# Minibinder variants against alkyl hydroperoxide reductase E

The target is alkyl hydroperoxide reductase E from Actinomycetota.

Target sequence: MGVGVGQIAPDFTLPANDGSKFTLSEQCTKGPVVLVFFPFAFTGVCRSELAVLSEMKQEFADHNTQVVAISCDSAYSLQVFAEKDSLTIPLLSDFWPHGHVATQYDVFLEDKGFATRGTYVIDSDCIVRWSVINGPGFERDAGQYLAAVELLHD

Starting binder sequence: MTKEEALEILEEIYKILKKNGVPDEREVHHISRNFSTIIEQYPFTEEELEEIYEKMDELFRRAIQ

The two are predicted to dock like this:
């Protein structure tokens, strides 16, 4: 029923807002990954959450951890979003096939056509070590992601 | 999101489309549907929606020329 703690995180390759490609398995070889699904570019809760993550980027980097966010928006919309809000973490486009990666992570809302607010902390072996799933209107606490990442050193 | 912000976002998307050359008409339709879904999350008035959609149609029609 979706990806649980202790399971291998589904691999994927998606385009990022800057035109680069992100492949989860390749990035895991460099350290843990925090994967943050969100509903839409430009919306209030999404803007707040991603601004916080951009501000915390160095704290994750101090633990060799990359934070990336994913929505079902086109890469063009995500590029504008990152520029307007000065977002410094990669934004990945799960636009085509629409919501394919979000579906693999069991966070795609098929009746709505977008991802709910799921976060996965994935270790360097591509194993999910922590997760949270909130409904589309309920902001997550990025301090919990950082706490989960800090525990991976044990 | 305000109507003014929605119109600004459309202009910025259009600029990126033109910068990357003349996009495929189907790609433009997909981007238009994505943006429509985003603005439908907001309680715009009928008049505001009409203005946003008119602008979107204008810009994206120009993008495929």
């Amino acid at each position: 029923m979706g990806v649980g703690v202790g399971q291998i995180a589904p691999d994927f390759t998606l385009p990022a807002n800057d035109g680069s490609k992100f492949t989860l398995s390749e990035q895991c070889t460099k350290g843990p990954v925090v994967l943050v699904f969100f509903p839409f570019a430009f919306t209030g809760v999404c803007r707040s959450e991603l601004a916080v993550l951009s501000e915390m980027k160095q704290e994750f980097a101090d633990h060799n951890t990359q934070v990336v966010a994913i929505s079902c928006d086109s890469a063009y919309s995500l590029q504008v979003f990152a520029e307007k809000d000065s977002l410094t973490i990669p934004l990945l486009s799960d636009f085509w096939p629409h919501g394919h990666v979000a579906t693999q992570y069991d966070v795609f809302l098929e009746d709505k056509g977008f991802a709910t607010r799921g976060t996965y902390v994935i270790d360097s072996d591509c194993i999910v070590r922590w997760s949270v799933i909130n409904g589309p209107g309920f902001e997550r606490d990025a301090g919990q992601y950082l706490a989960a990442v800090e525990l991976l050193h044990d | 999101m305000t109507k003014e912000e929605a119109l600004e976002i459309l202009e910025e998307i259009y600029k990126i489309l033109k910068k990357n050359g003349v996009p495929d008409e189907r790609e433009v339709h997909h981007i238009s549907r994505n943006f429509s879904t985003i603005i439908e999350q907001y309680p715009f008035t009928e008049e505001e929606l009409e203005e946003i959609y008119e602008k979107m149609d204008e810009l994206f029609r120009r993008a495929i020329q």

Every structure and binding outcome here is computed, and none comes from a measurement.

## L17M

Binder L17, in helix 1, rests against target Y76. Claim: the L17M variant binds better than the starting design. Agree or disagree?

Prediction: Disagree; it is about equal. Methionine also meets Y76, suggesting that a flexible nonpolar chain can substitute for leucine. The starting design remains the current lead.

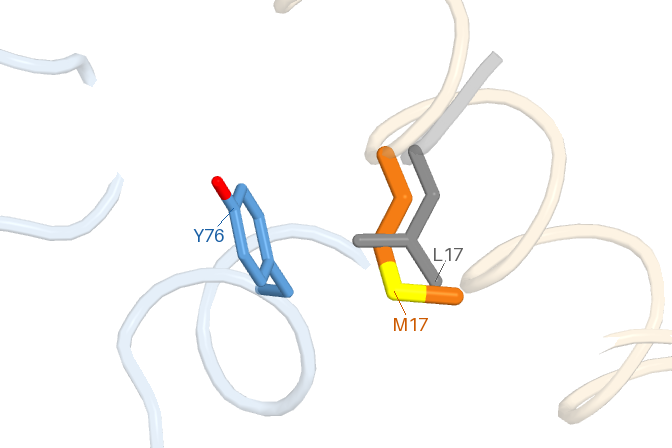
L17M beside target Y76, with the old side chain gray, the new one orange and the target blue. Throughout, dashed lines are the polar contacts of just the one model drawn; the text follows the consensus of the predictions, so the two can differ.

## Q41I

Binder Q41, in helix 2, lies against target F40. Claim: the Q41I variant and the current lead bind about equally. True or false?

Prediction: True, about equally. Isoleucine keeps the F40 contact, so the glutamine amide seems dispensable. The mutation is not carried forward.

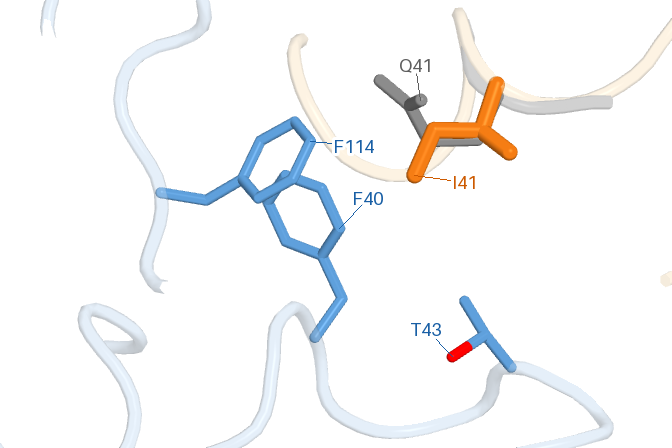
Q41I with target F40, T43 and F114.

## I13R and E27D

Binder I13, in helix 1, grazes target S77 and V80, while binder E27, in helix 2, hydrogen-bonds to target Y76. How do I13R and E27D together alter the interaction?

Prediction: The interaction is diminished. No reliable bound arrangement emerges. Arginine may crowd the interface, or the shorter aspartate may fall short of Y76, but their effects cannot be separated. Neither is kept.

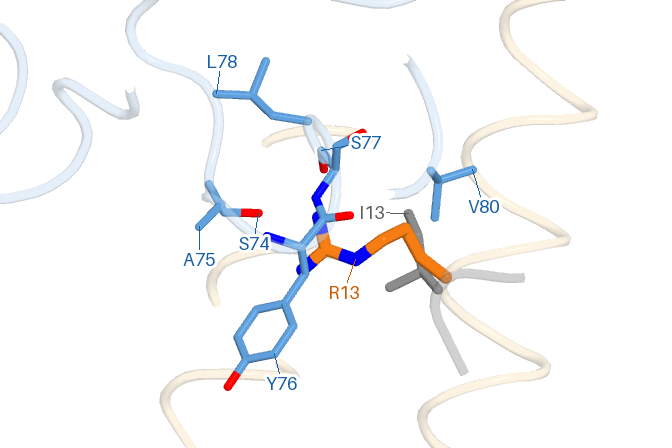
I13R, overlaid on the earlier pose, near target Y76, S77 and V80.

## T37V

Binder T37, in helix 2, touches target F40. Is T37V a help, a hindrance or neither for binding?

Prediction: Neither, really. The similarly shaped valine still touches F40, which suggests the threonine hydroxyl adds little. Elsewhere, binder M1 loses contact with target F42. The current lead is unchanged.

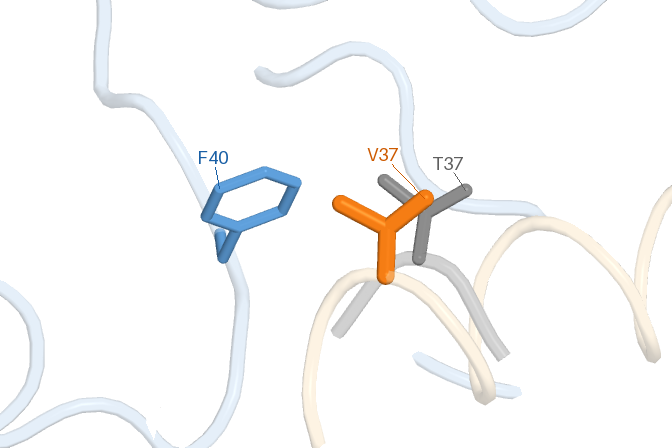
T37V next to target F40.

## Y42F

Binder Y42, in the loop after helix 2, contacts target T43 and hydrogen-bonds to the backbone of target F42. Claim: the Y42F variant is a better binder than the current lead. Agree or disagree?

Prediction: Agree, it is expected to bind better. The ring stays against T43, although the hydrogen bond disappears with the hydroxyl. Perhaps that bond does not repay the cost of taking a polar group out of water. This variant becomes the current lead.

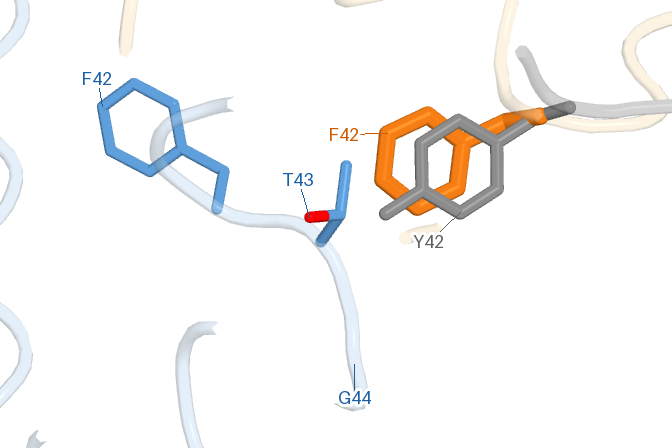
Binder Y42F with target F42, T43 and G44.

## I16V and E27L

Binder I16, in helix 1, sits against target Y76 and Q79, and binder E27 hydrogen-bonds to that same tyrosine. Claim: the variant with I16V and E27L binds about as well as the current lead. True or false?

Prediction: False; modelled binding is far worse. The binder has no dependable placement. Valine shortens a packing side chain and leucine cannot make the hydrogen bond, so either could loosen the hold on Y76. Both are dropped.

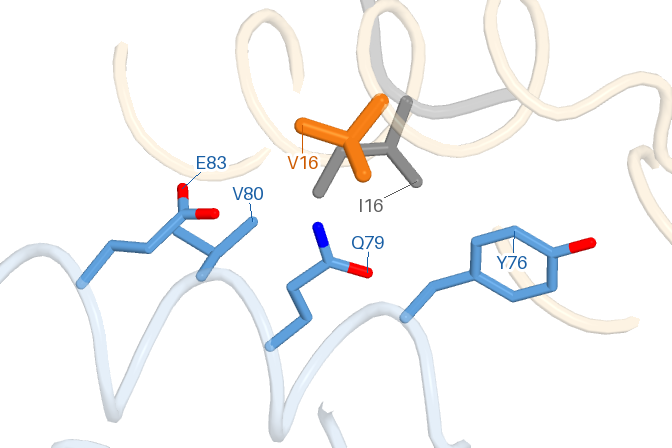
I16V, superimposed on the earlier pose, with target Y76, Q79, V80 and E83.

## N34H and Q41V

Binder N34, in helix 2, hydrogen-bonds to target D73, S77 and the S74 backbone, and nestles against D73 and F95. Binder Q41 now touches target F40 and T43. How do N34H and Q41V alter the interaction?

Prediction: The interaction is greatly diminished. The complex is too uncertain for contacts to be read. Histidine fitting poorly into asparagine's polar network is plausible, particularly as position 41 tolerates isoleucine, but neither mutation is tested alone. The current lead stands.

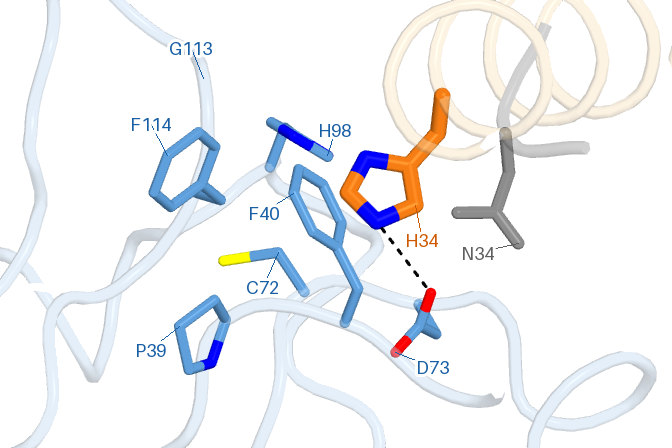
N34H with nearby target residues including F40, C72 and D73.

## I16E and I38R

Binder I16 contacts target Y76 and Q79, while binder I38, in helix 2, presses against target F40 and F42. What is your verdict on I16E with I38R: help, hindrance or neither?

Prediction: A large hindrance. No convincing docked structure results. Both mutations put charge where a nonpolar side chain meets aromatic rings, which is probably costly, though the share of each is unknown. Both isoleucines stay.

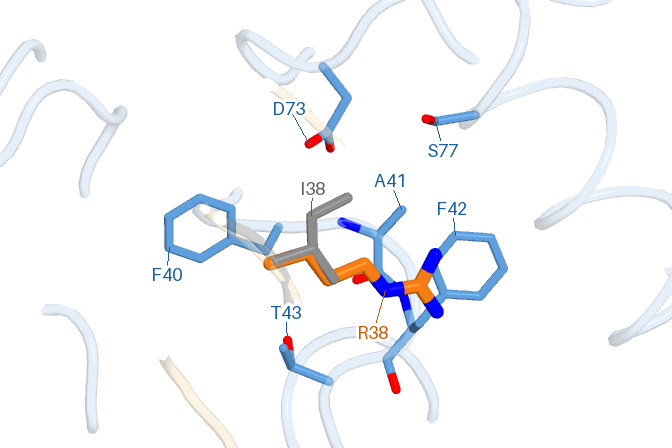
I38R, placed on the earlier pose, near target F40, A41, F42 and T43.

## I16S

This time binder I16, the neighbor of target Y76 and Q79, changes alone. Claim: the I16S variant binds better than the current lead. Agree or disagree?

Prediction: Disagree; computed binding is far worse. The binder's position becomes uncertain. Small, polar serine likely cannot replace the nonpolar surface that isoleucine offers Y76. The mutation is set aside.

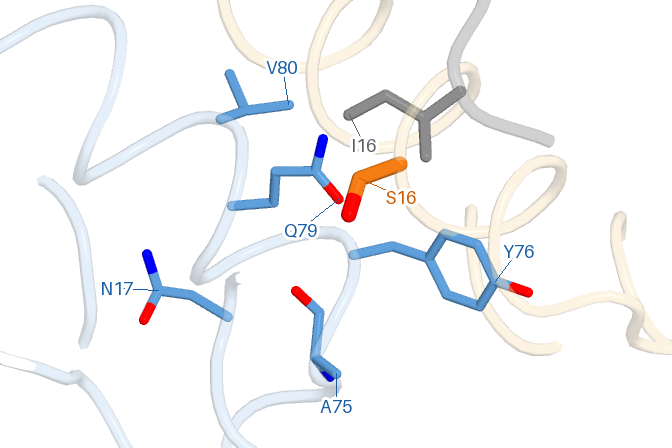
I16S, overlaid on the earlier pose, near target Y76, Q79 and V80.

## T37K

Binder T37 leans on target F40. Claim: the T37K variant and the current lead bind about equally. True or false?

Prediction: False; the variant is expected to bind worse. In this model lysine makes no lasting contact with the target, so losing the F40 packing may be the cost in this particular sequence. The current lead keeps threonine.

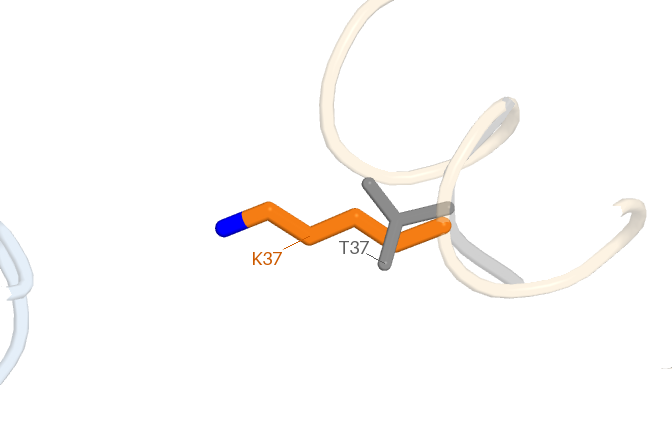
T37K, with the old binder overlaid on the new pose and no target residue close enough to draw.

## L17Y

Binder L17 touches target Y76. How does L17Y alter the interaction between binder and target?

Prediction: The interaction is sharply diminished. There is no trustworthy bound pose. Since methionine is tolerated, the likely difficulty is tyrosine's rigid bulk or its hydroxyl. Leucine is retained.

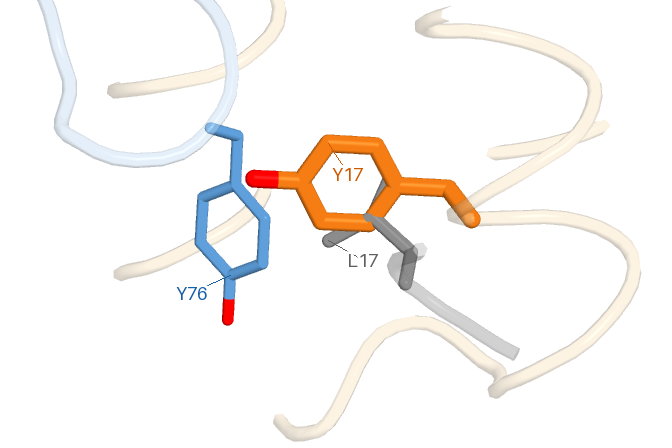
L17Y, superimposed on the earlier pose, beside target Y76.

## I38V

Binder I38 reaches both target F40 and F42. Would you call I38V a help, a hindrance or neither?

Prediction: A hindrance. Valine, one carbon smaller, holds on to F40 but no longer reaches target F42, apparently leaving this aromatic patch underfilled. The current lead does not change.

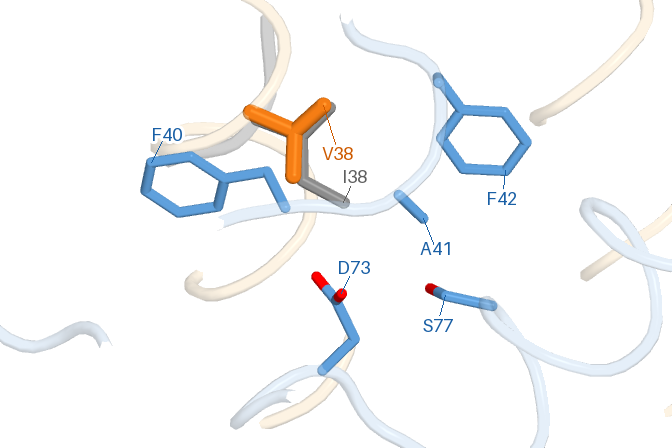
I38V with target F40, A41, F42, D73 and S77.

## E12L and T37K

Binder E12, in helix 1, lies against target V80, and binder T37 against target F40. Claim: combining E12L and T37K gives a better binder than the current lead. Agree or disagree?

Prediction: Disagree; modelled binding is far worse. The binder cannot be placed with confidence. T37K alone costs less in the same background, which suggests that E12L adds harm, though no contacts are available to explain it. The pair is discarded.

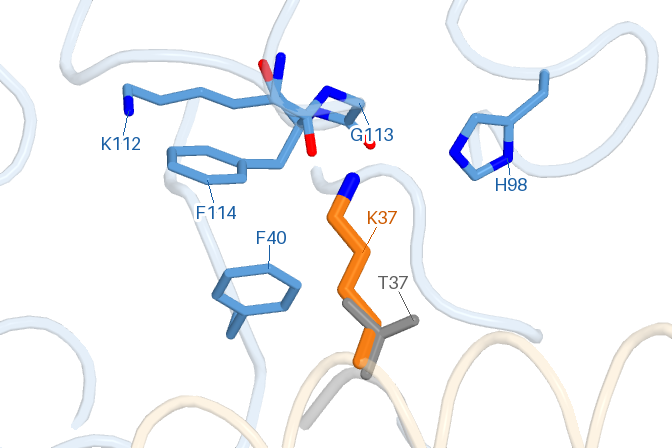
T37K, placed on the earlier pose, near target F40, H98 and F114.

## N34G

Binder N34 hydrogen-bonds to target D73, S77 and the S74 backbone, and also touches target F95. How does N34G alter the interaction?

Prediction: The interaction is diminished. Glycine has no side chain and keeps no stable target contact. The missing hydrogen bonds are the likely cause, and glycine may also loosen helix 2. Asparagine stays.

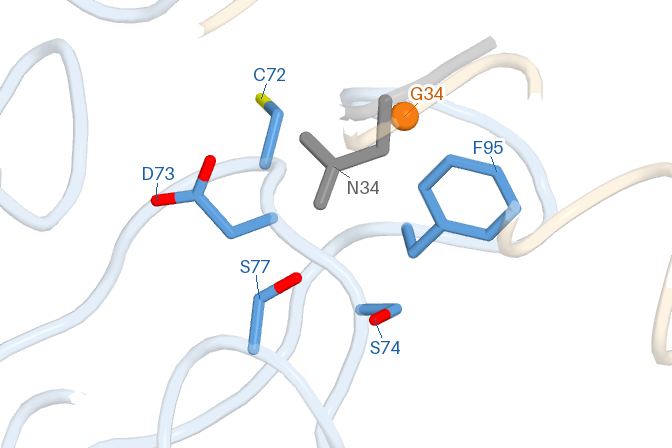
N34G with target C72, D73, S74, S77 and F95.

## P23T

Binder P23, in the loop between helices 1 and 2, has no persistent contact with the target. How does P23T alter the interaction?

Prediction: The interaction is enhanced. Threonine does not engage the target either, but binder V22 now meets target Y76, while binder E27 loses its hydrogen bond to that residue. Removing proline's backbone constraint may let the loop settle against the ring. This variant, carrying Y42F and P23T, becomes the current lead.

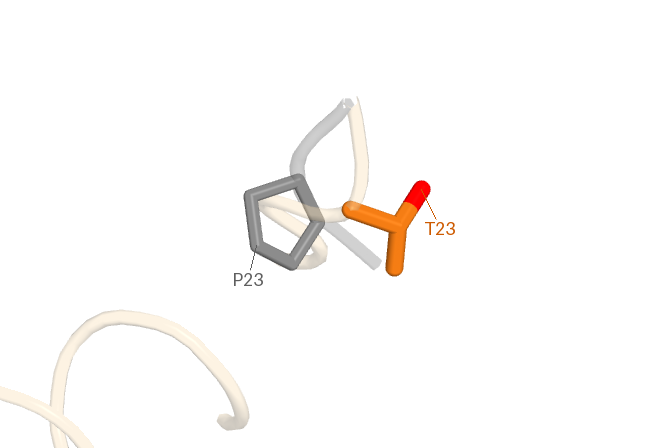
P23T, with no target residue near enough to show.

## I38W

Binder I38 fits against target F40 and F42. What is your verdict on I38W: help, hindrance or neither?

Prediction: A large hindrance. Tryptophan touches both rings and adds a hydrogen bond to the target A41 backbone, and binder E27 regains its bond to target Y76. However, binder M1 parts from target F42, and binder Q41 from target T43. The bulky indole probably shifts the surrounding interface, outweighing the added bonds. It is not kept.

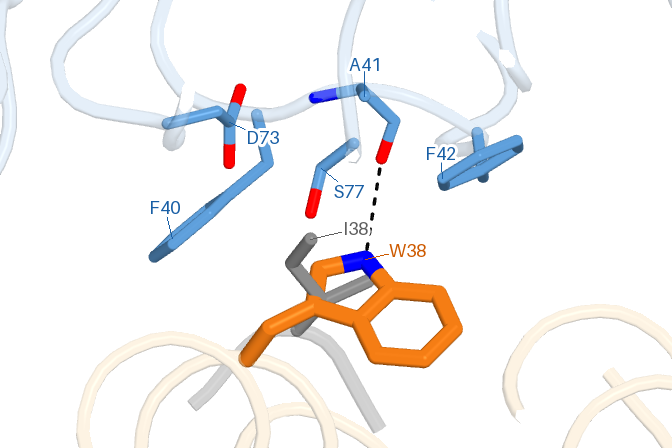
I38W with target F40, A41, F42, D73 and S77.

## T37K and A63L

Binder T37 contacts target F40, whereas binder A63, in helix 3, has no regular target partner. Claim: the variant with T37K and A63L binds better than the current lead. Agree or disagree?

Prediction: Agree, computed binding is better. Lysine now lies against F40, while L63 makes no consistent target contact. The contacts do not explain the gain. Leucine might stabilize the binder's fold, but P23T is also absent from the earlier T37K variants, so neither new mutation can take sole credit. Both are carried forward.

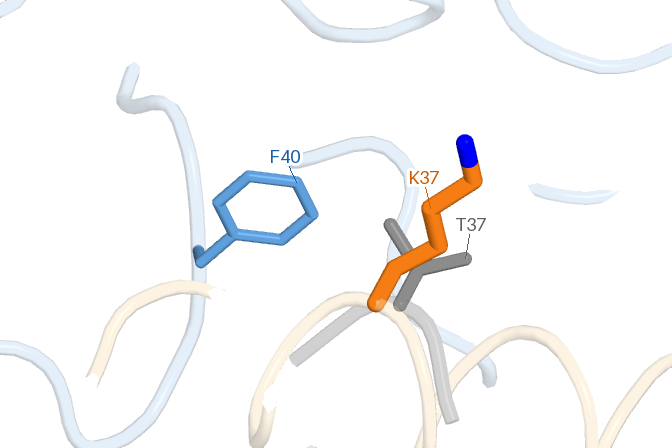
T37K beside target F40.

## The final design

The best design overall carries P23T, T37K, Y42F and A63L. It is predicted to bind far better than the start, with a confidently modelled interface.

Final binder sequence: MTKEEALEILEEIYKILKKNGVTDEREVHHISRNFSKIIEQFPFTEEELEEIYEKMDELFRRLIQ

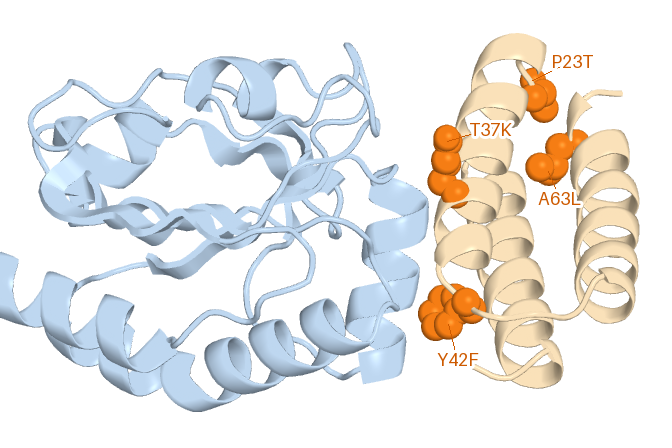
The whole final complex, with the target pale blue, the binder pale orange and side chains that differ from the start as orange spheres.

## What this target wants from a binder

The predictions favor well-fitted nonpolar side chains around two aromatic patches. At the first, target Y76 is met by binder I16, L17, N20, V22 and I31. Isoleucine is favored over serine at position 16, and position 17 accepts leucine or methionine but not tyrosine.

At the second, target F40 and F42 favor isoleucine at binder position 38, where valine appears too small and tryptophan too large. Nearby, binder position 42 does better with phenylalanine than tyrosine against target T43. Binder position 41 accepts glutamine or isoleucine, and position 37 threonine or valine, with lysine depending on the rest of the sequence.

Between the patches, the models favor asparagine at binder position 34, bonding to target D73, S74 and S77. Binder E5 and E8 form salt bridges with target R47 and K84 respectively, although no variant tests them. In the binder's first loop, threonine is favored over proline at position 23, even without a steady target contact.

The predictions argue against shrinking or overfilling the central contacts and, less conclusively because those mutations come in pairs, against charges at binder positions 13, 16 and 38. Overall, they appear to favor a close fit over an extra hydrogen bond.